Biochemist: The target is a phosphoesterase from Eubacteriales. Structures and binding outcomes here are all computed, not measured.

Target sequence: MKEILILSDSHGCYPLVQKAVEAQPHASGIIFLGDGLKDIERLQAEGCTLPVYAVRGNCDFSSLYPAEALEVFEHNLIFFCHGHHYGVKYTLDDFARAVKDRGAAIGLFGHTHLPTLEERDGVTLFNPGSIGAPRFGGPSYGLLQLYENGEVKLQHKELIIW

Starting binder sequence: MARSREEQFEEELERFRVVMRFMLRVFRRQRRRARRRGDRREFRRFVRRWLRDLARYLDRFFRRLERILR

Backbone model:
């Protein structure tokens, strides 16, 4: 089994990004869904060697990161983006269609700052919530758990801080 | 423990093979649909998006390989 961290919407709260990585010492990679690219760049500059799969959000001003991505994790094709181009604050329909149109079964999004796990039109849609600016509750992130038989589990985690 | 650079490189090659398999499957499915519907304009729009998705993936893939070789 391999685990990938899913982080989003850090909005300048680097210490919480760092704490999330430290809380999951067995993670083998990081997916970052935007609105805090500077926090991810700082994480890498300060010594994190985990592979990072990042997209830019509506608050990011970088041309070095794509707006959306397709990647494979243990034989699972996953489509991910920040979500603002698909109107995820209003409906998940357009995002679900984009995931399905690309042949993926899993879509990851951010932007709403709300942890979300939904099945729609035969695809799984997951939002880890915001690590830096949660709308309700505390800072949150996700774990993508990948099994050798092709099974995938998506879990929400709340970062416990003092 | 960190994996060796050789192991990291082989893992990226395996991911590449799987991504290409998915993308080619999607391309063939959409080509069959377009032939059934006679919908050349919609198919051209799909191909442009498909190429953009591939180009974005390849850019990230090459950057990851370069980092491993460094």
């Amino acid at each position: 089994m391999k685990e990938i961290l899913i982080l989003s919407d850090s909005h300048g709260c680097y210490p919480l990004v760092q704490k999330a990585v430290e809380a999951q010492p067995h993670a083998s990679g990081i997916i970052f869904l935007g609105d805090g690219l500077k926090d991810i760049e700082r994480l890498q500059a300060e010594g994190c060697t985990l592979p990072v799969y990042a997209v830019r959000g509506n608050c990011d001003f970088s041309s070095l990161y794509p707006a959306e991505a397709l990647e494979v994790f243990e034989h699972n094709l996953i489509f991910f983006c920040h979500g603002h181009h698909y109107g995820v604050k209003y409906t998940l329909d357009d995002f679900a269609r984009a995931v399905k149109d690309r042949g993926a079964a899993i879509g990851l999004f951010g932007h709403t700052h709300l942890p979300t796990l939904e099945e729609r039109d035969g695809v799984t849609l997951f939002n880890p919530g915001s690590i830096g600016a949660p709308r309700f509750g505390g800072p949150s992130y996700g774990l993508l758990q990948l099994y050798e038989n092709g099974e995938v589990k998506l879990q929400h985690k709340e970062l416990i801080i003092w | 423990m960190a994996r060796s650079r050789e192991e990291q490189f082989e893992e990226e090659l395996e991911r590449f093979r799987v991504v290409m398999r998915f993308m080619l499957r999607v391309f063939r499915r959409q080509r069959r649909r377009a032939r059934r519907r006679g919908d050349r304009r919609e198919f051209r729009r799909f191909v442009r998006r498909w190429l953009r998705d591939l180009a974005r993936y390849l850019d990230r893939f090459f950057r990851r390989l370069e980092r491993i070789l460094r």

The first mutant combines Arg15Ile, Val18Ile and Arg64His. The first two are in binder helix 1, the third in helix 2. What did the old residues touch, and how does the mutant fare?

Structural biologist: Arg15 only grazes the target's Tyr53 and Val72. Val18 sits against Val72 and His75, while Arg64 lies against Tyr53 and forms a salt bridge with the target's Glu71. The mutant ranks far worse in the predictions, so the start remains the running best. The model gives no trustworthy placement, so there are no new contacts to read. Losing Arg64's dependable positive charge may contribute, but the three effects can't be separated.

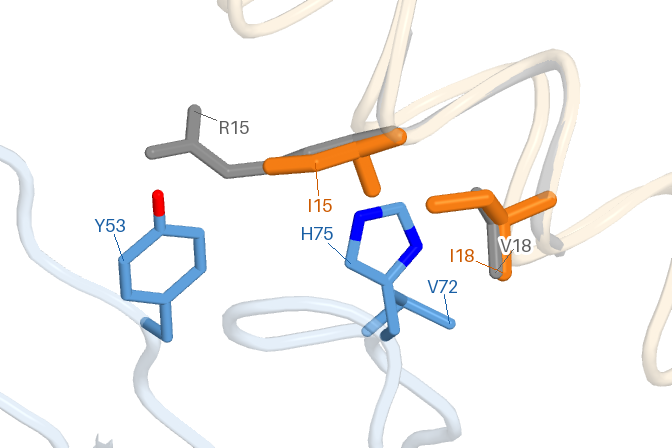
Arg15Ile and Val18Ile laid onto the earlier pose, old side chains gray and new ones orange, near the target's Tyr53, Val72 and His75 in blue. Each close-up shows one of several predicted models, with close polar atoms joined by dashes; the text counts only contacts that most of the models share.

Biochemist: Next is Arg64Lys alone, at the position that touches Tyr53 and Glu71. Does keeping the positive charge suffice?

Structural biologist: The modelled interaction gets weaker, and Arg64 stays. Again the binder isn't placed reliably. Lysine keeps the charge but lacks arginine's broad, flat end group, which probably matters where one side chain both covers a tyrosine and pairs with an acid.

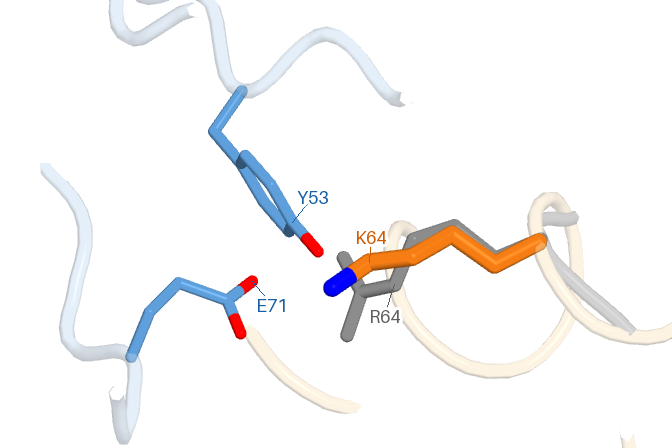
Arg64Lys laid onto the earlier pose, with the target's Tyr53 and Glu71.

Biochemist: Now Val19Gln and Phe22Leu in helix 1, with Asp53Ser in helix 2. What is at stake?

Structural biologist: Val19 rests on the target's Val72, and Phe22 covers Val72 and Leu77. Asp53 contacts Leu70 and pairs with Arg102, though it also sits near Glu68, a like charge. This mutant is predicted to bind worse and is dropped. Its pose is too uncertain to give new contacts. The set removes greasy surface and a negative charge together, either of which could hurt; no single substitution can be blamed.

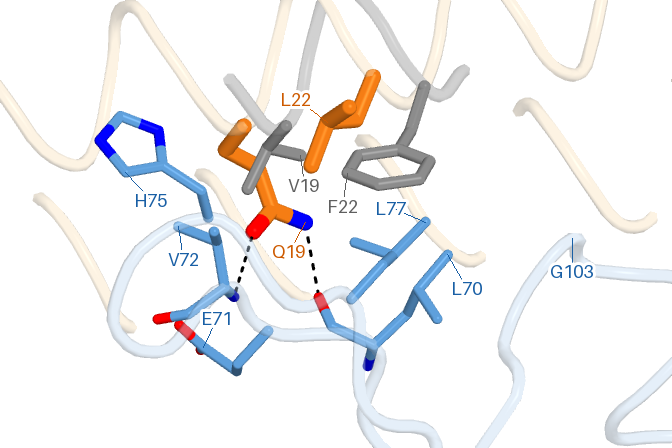
Val19Gln and Phe22Leu, with the target's Leu70, Glu71, Val72, His75, Leu77 and Gly103.

Biochemist: The next mutant carries three helix 1 substitutions: Arg15Gln, Arg21Glu and Val26Ala. Were any of those residues important contacts?

Structural biologist: Not obviously. Arg15 brushes Tyr53 and Val72, Arg21 has no lasting contact, and Val26 lightly meets the target's Asp101, Arg102 and Gly103. Yet predicted affinity decreases greatly, and the running best is unchanged. With no dependable pose and such slight original contacts, the size of the drop goes unexplained.

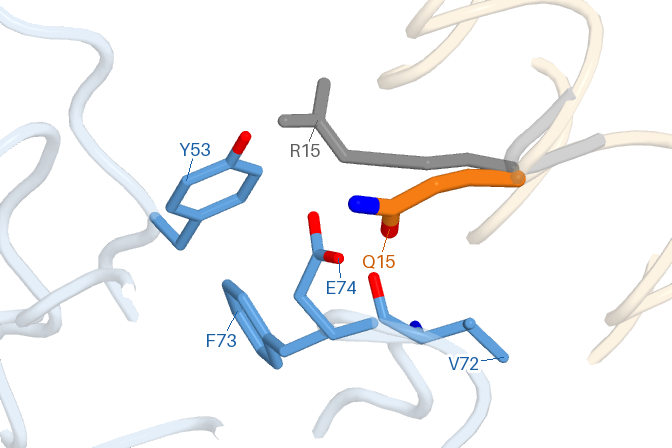
Arg15Gln laid onto the earlier pose, with the target's Tyr53, Val72, Phe73 and Glu74.

Biochemist: Consider Val26Asn by itself. It puts a polar side chain beside Asp101, Arg102 and Gly103, which valine only grazes.

Structural biologist: This one ranks far better and becomes the running best. Asn26 is modelled making a hydrogen bond to the backbone of Asp101 and resting against Arg102. The likely reason is polarity: asparagine can hydrogen-bond through its side chain, and valine cannot.

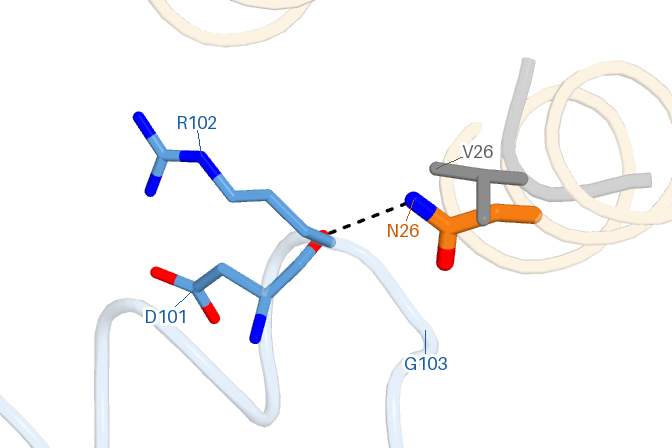
Val26Asn, with the target's Asp101, Arg102 and Gly103.

Biochemist: With Asn26 in place, take Tyr57Leu in helix 2. Tyr57 lies against the target's Glu71. Can leucine stand in?

Structural biologist: Predicted affinity drops sharply, so tyrosine is kept. Leu57 has no lasting contact. Nearby, Arg60 gains contact with Glu71 but loses Pro66 and Ala69, and Asp53 loses Leu70. Leucine is smaller and not aromatic, so it probably can't fill tyrosine's place.

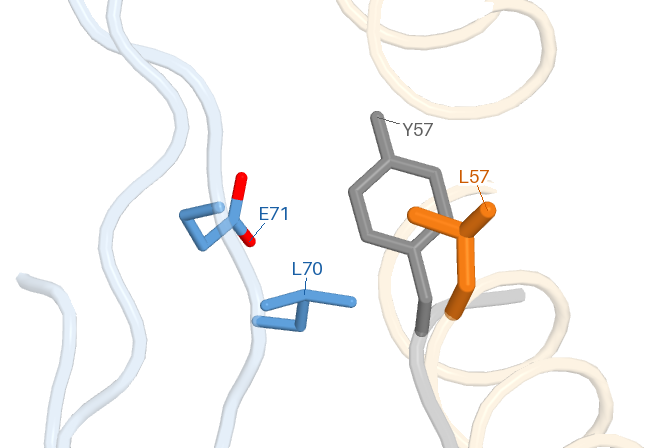
Tyr57Leu, with the target's Leu70 and Glu71.

Biochemist: Another triple: Val18Leu and Arg29Glu in helix 1, plus Arg49Thr in helix 2. What did the old side chains do?

Structural biologist: Val18 contacts Val72 and His75. Arg29 grazes Gly103, and Arg49 lies against Arg102 despite their matching charges. The mutant is predicted to bind better, a plain gain, and all three substitutions carry forward. Leu18 keeps both of valine's contacts, Glu29 has no steady one, and Thr49 only lightly meets Arg102. Relief of the repulsion between Arg49 and Arg102 may help, but the credit can't be divided.

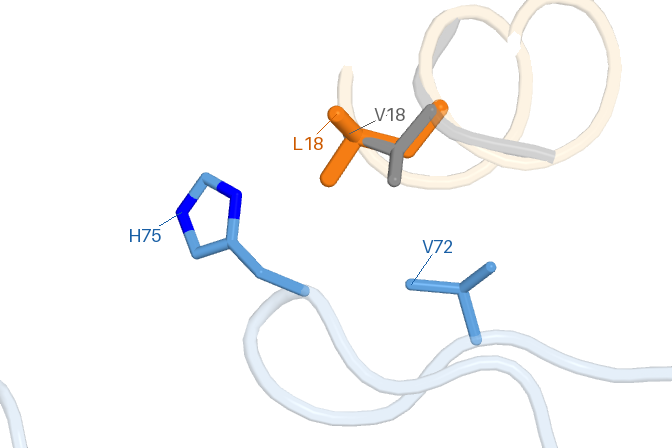
Val18Leu, with the target's Val72 and His75.

Biochemist: Back to position 57, now with Tyr57Pro. The tyrosine still sits against Glu71, in the middle of helix 2.

Structural biologist: The mutant ranks far worse, and the running best keeps Tyr57. No reliable pose emerges. Proline disrupts helices and also lacks the aromatic ring, so both the scaffold and the contact probably suffer.

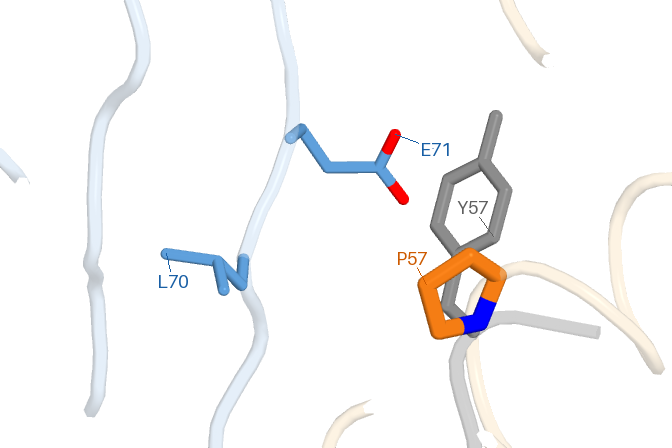
Tyr57Pro, with the target's Leu70 and Glu71.

Biochemist: Asp53Glu keeps the negative charge and adds length. Asp53 pairs with Arg102 and has Glu68 close by. Does the extra reach matter?

Structural biologist: Apparently a great deal: the modelled interaction becomes much weaker, and Asp53 is retained. The binder can't be placed with confidence. Since the charge is the same, the longer side chain is the natural suspect, perhaps fitting poorly between a partner and a like charge.

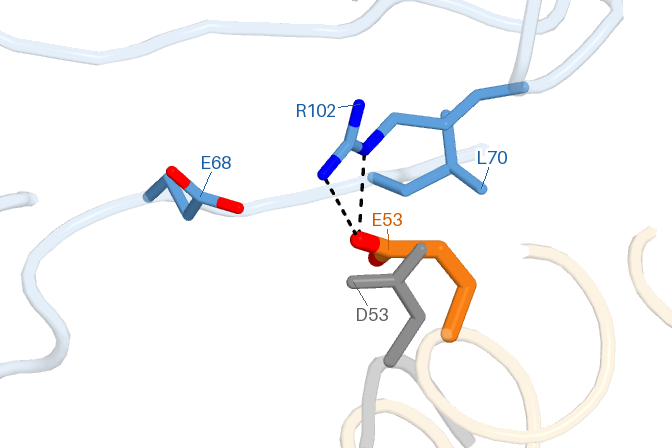
Asp53Glu, with the target's Glu68, Leu70 and Arg102.

Biochemist: Then come Met23Ala and Gln30His in helix 1, with Glu42Gly in helix 2.

Structural biologist: Met23 covers the target's Leu70, Gln30 grazes Asp101, and Glu42 has no steady contact. Together, the substitutions make the design rank far worse, so none is kept. His30 does gain a hydrogen bond to Asp101's backbone and rests on that residue, but Ala23 loses Leu70 and the whole pose shifts. Alanine's small size may cost greasy cover, though glycine can also loosen a helix; the mutant can't tell these apart.

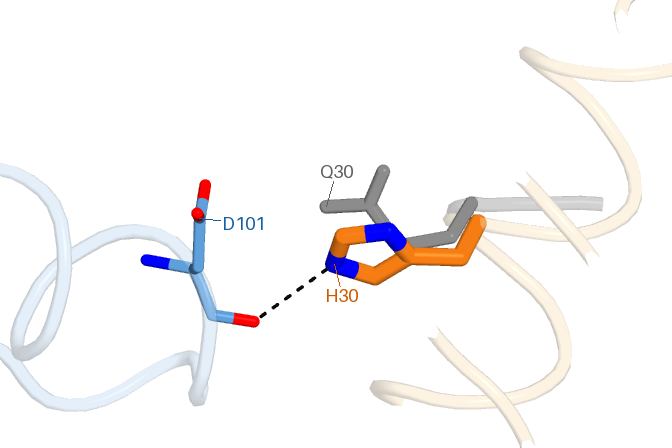
Gln30His, with the target's Asp101.

Biochemist: The next set is Arg3Gln in the binder's opening loop, Phe22Asp in helix 1 and Tyr57His in helix 2. What might be lost?

Structural biologist: Arg3 merely brushes Pro51. Phe22 covers Val72, His75 and Leu77, and Tyr57 lies on Glu71. The mutant is predicted to bind far worse and is set aside, with no dependable pose. A charged aspartate suits a greasy patch poorly, so Phe22Asp is a likely contributor, but the Tyr57 change is mixed in with it.

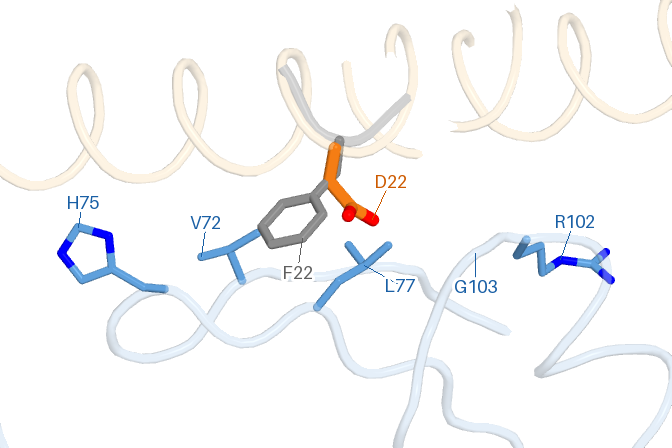
Phe22Asp laid onto the earlier pose, with the target's Val72, His75, Leu77, Arg102 and Gly103.

Biochemist: Leu18Met swaps one greasy side chain for another against Val72 and His75. Is that a neutral exchange?

Structural biologist: Far from it: predicted affinity falls steeply, and Leu18 stays. No trustworthy contacts can be read. Methionine is more flexible than leucine, which may matter, but the contacts don't explain so large a loss.

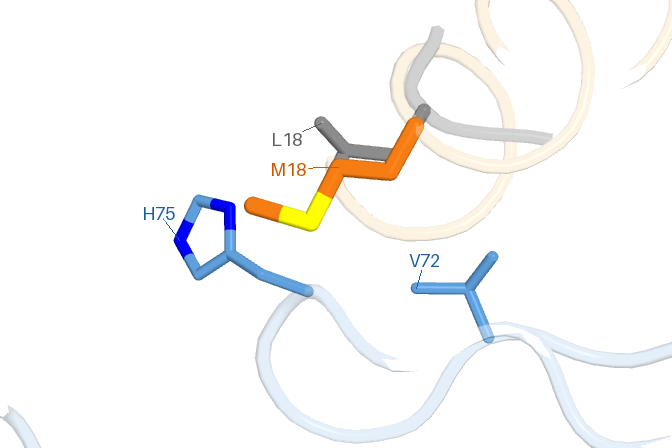
Leu18Met laid onto the earlier pose, with the target's Val72 and His75.

Biochemist: What about Asn26Trp? Asn26 hydrogen-bonds to Asp101's backbone and touches Arg102.

Structural biologist: The substitution ranks far worse, leaving asparagine in the running best. The modelled placement is unreliable. Tryptophan is much bulkier, so it probably doesn't fit where a small polar side chain does.

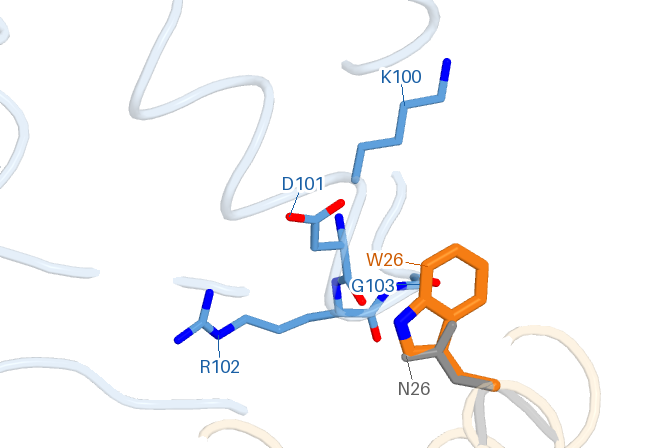
Asn26Trp laid onto the earlier pose, with the target's Lys100, Asp101, Arg102 and Gly103.

Biochemist: Now Arg3Trp in the loop, Met23Arg in helix 1 and Arg56Ile in helix 2, which replace light touches on Pro51 and Glu68 and Met23's cover of Leu70.

Structural biologist: The modelled interaction gets much weaker, and the trio is discarded. Some contacts look fine: Arg23 still covers Leu70 and hydrogen-bonds to its backbone, Ile56 meets Pro66, and Trp3 grazes the target's Lys2. Elsewhere, the binder's Glu12 hydrogen-bonds to Tyr53 and Val19 reaches Glu71. But Glu11 comes near Glu74, a like charge, and Arg60 loses Ala69, Leu70's backbone and its salt bridge with Glu71. Those losses plausibly outweigh the gains, whichever substitution causes them.

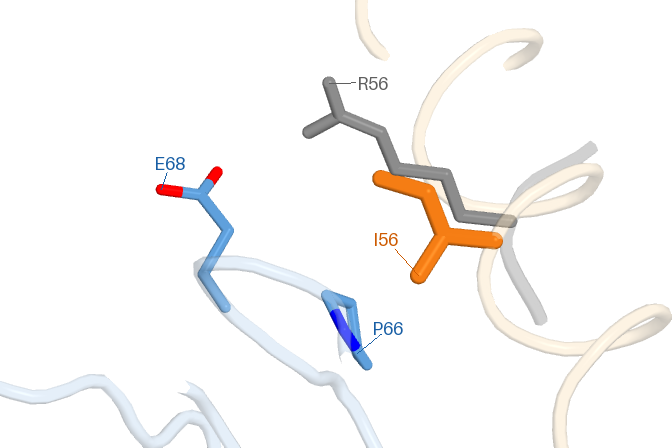
Arg56Ile, with the target's Pro66 and Glu68.

Biochemist: Leu18Val returns to the starting residue at that position, joined by Arg60Leu and Arg63Gln in helix 2. What does Arg60 do beforehand?

Structural biologist: It touches Pro66 and Ala69, hydrogen-bonds to Leu70's backbone and pairs with Glu71. Leu18 covers Val72 and His75; Arg63 only grazes Leu64. The mutant is predicted to bind far worse, so the running best holds. Val18 keeps its two contacts, Gln63 has none that last, and Leu60 retains only Pro66. An uncharged leucine can't pair with Glu71, a probable part of the loss.

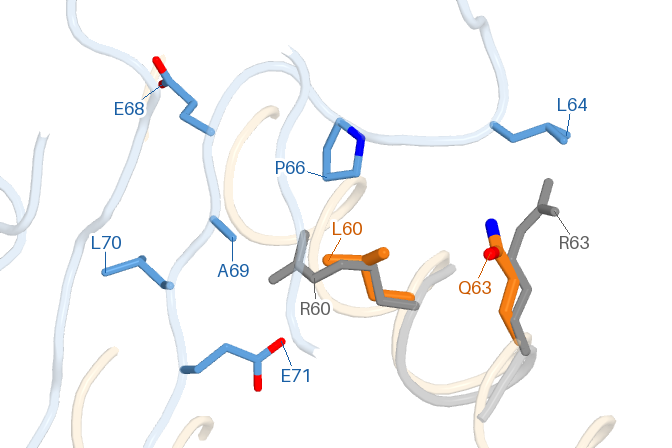
Arg60Leu and Arg63Gln, with the target's Leu64, Pro66, Glu68, Ala69, Leu70 and Glu71.

Biochemist: And Phe22Met in helix 1 with Arg60Phe and Arg64Met in helix 2? That alters the cover over Val72, His75 and Leu77, and both arginines that pair with Glu71.

Structural biologist: It ranks far worse and is rejected, without a reliable pose. Removing two positive charges facing Glu71 is a reasonable explanation, though Phe22Met may add to the damage.

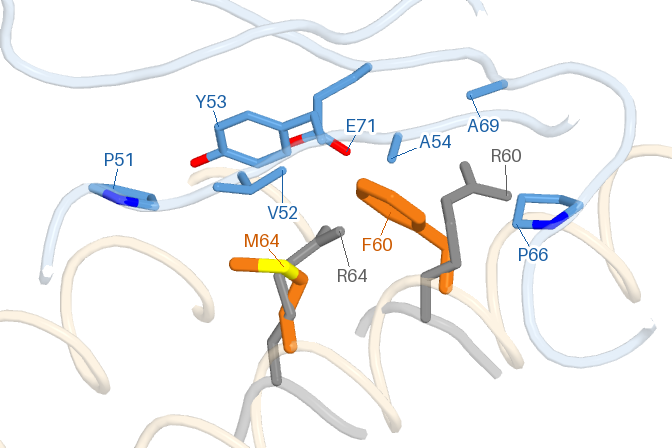
Arg60Phe and Arg64Met, with the target's Pro51, Val52, Tyr53, Ala54, Pro66, Ala69 and Glu71.

Biochemist: Which design stands as the overall best?

Structural biologist: The one carrying Val18Leu, Val26Asn, Arg29Glu and Arg49Thr. It ranks far better than the start, and its modelled interface is confident.

Final binder sequence: MARSREEQFEEELERFRLVMRFMLRNFREQRRRARRRGDRREFRRFVRTWLRDLARYLDRFFRRLERILR

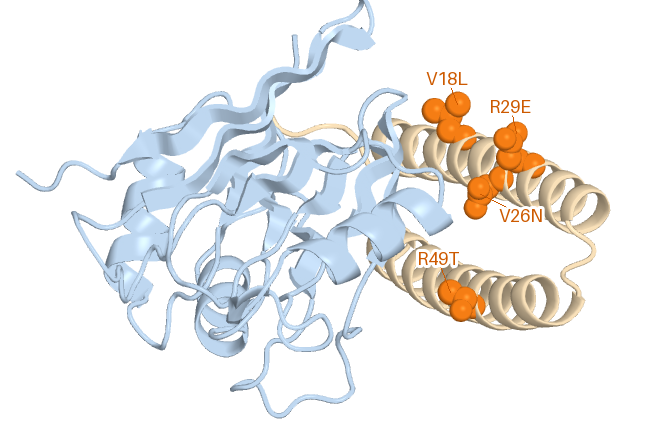
The whole final complex, target pale blue and binder pale orange, with side chains that differ from the start as orange spheres.

Biochemist: So what does this target want from a binder?

Structural biologist: The predictions favor three kinds of contact. First, greasy cover from helix 1: Leu18, Val19 and Phe22 over Val72 and its neighbors, with Met23 on Leu70. Methionine at 18 fares badly alone; the other evidence here comes from combined substitutions, so it is weaker.

Second, a small polar side chain at 26, where asparagine reaches Asp101's backbone. Valine does less well, and tryptophan is far worse.

Third, well-matched charges from helix 2. Arg60 and Arg64 face Glu71, and even lysine is a poor substitute at 64; position 60 is tested only in combinations. Asp53 pairs with Arg102, and glutamate does not replace it. Tyr57 should stay a tyrosine, since leucine and proline each fail alone in the predictions.

Biochemist: And what should a designer avoid?

Structural biologist: Avoid bulk at 26, proline within helix 2, and loss of the arginines facing Glu71. Positive charge beside Arg102 also looks unhelpful, though Arg49Thr is never isolated. Finally, don't assume that similar residues are interchangeable: Arg64Lys, Asp53Glu and Leu18Met all look conservative, and all are predicted to weaken binding.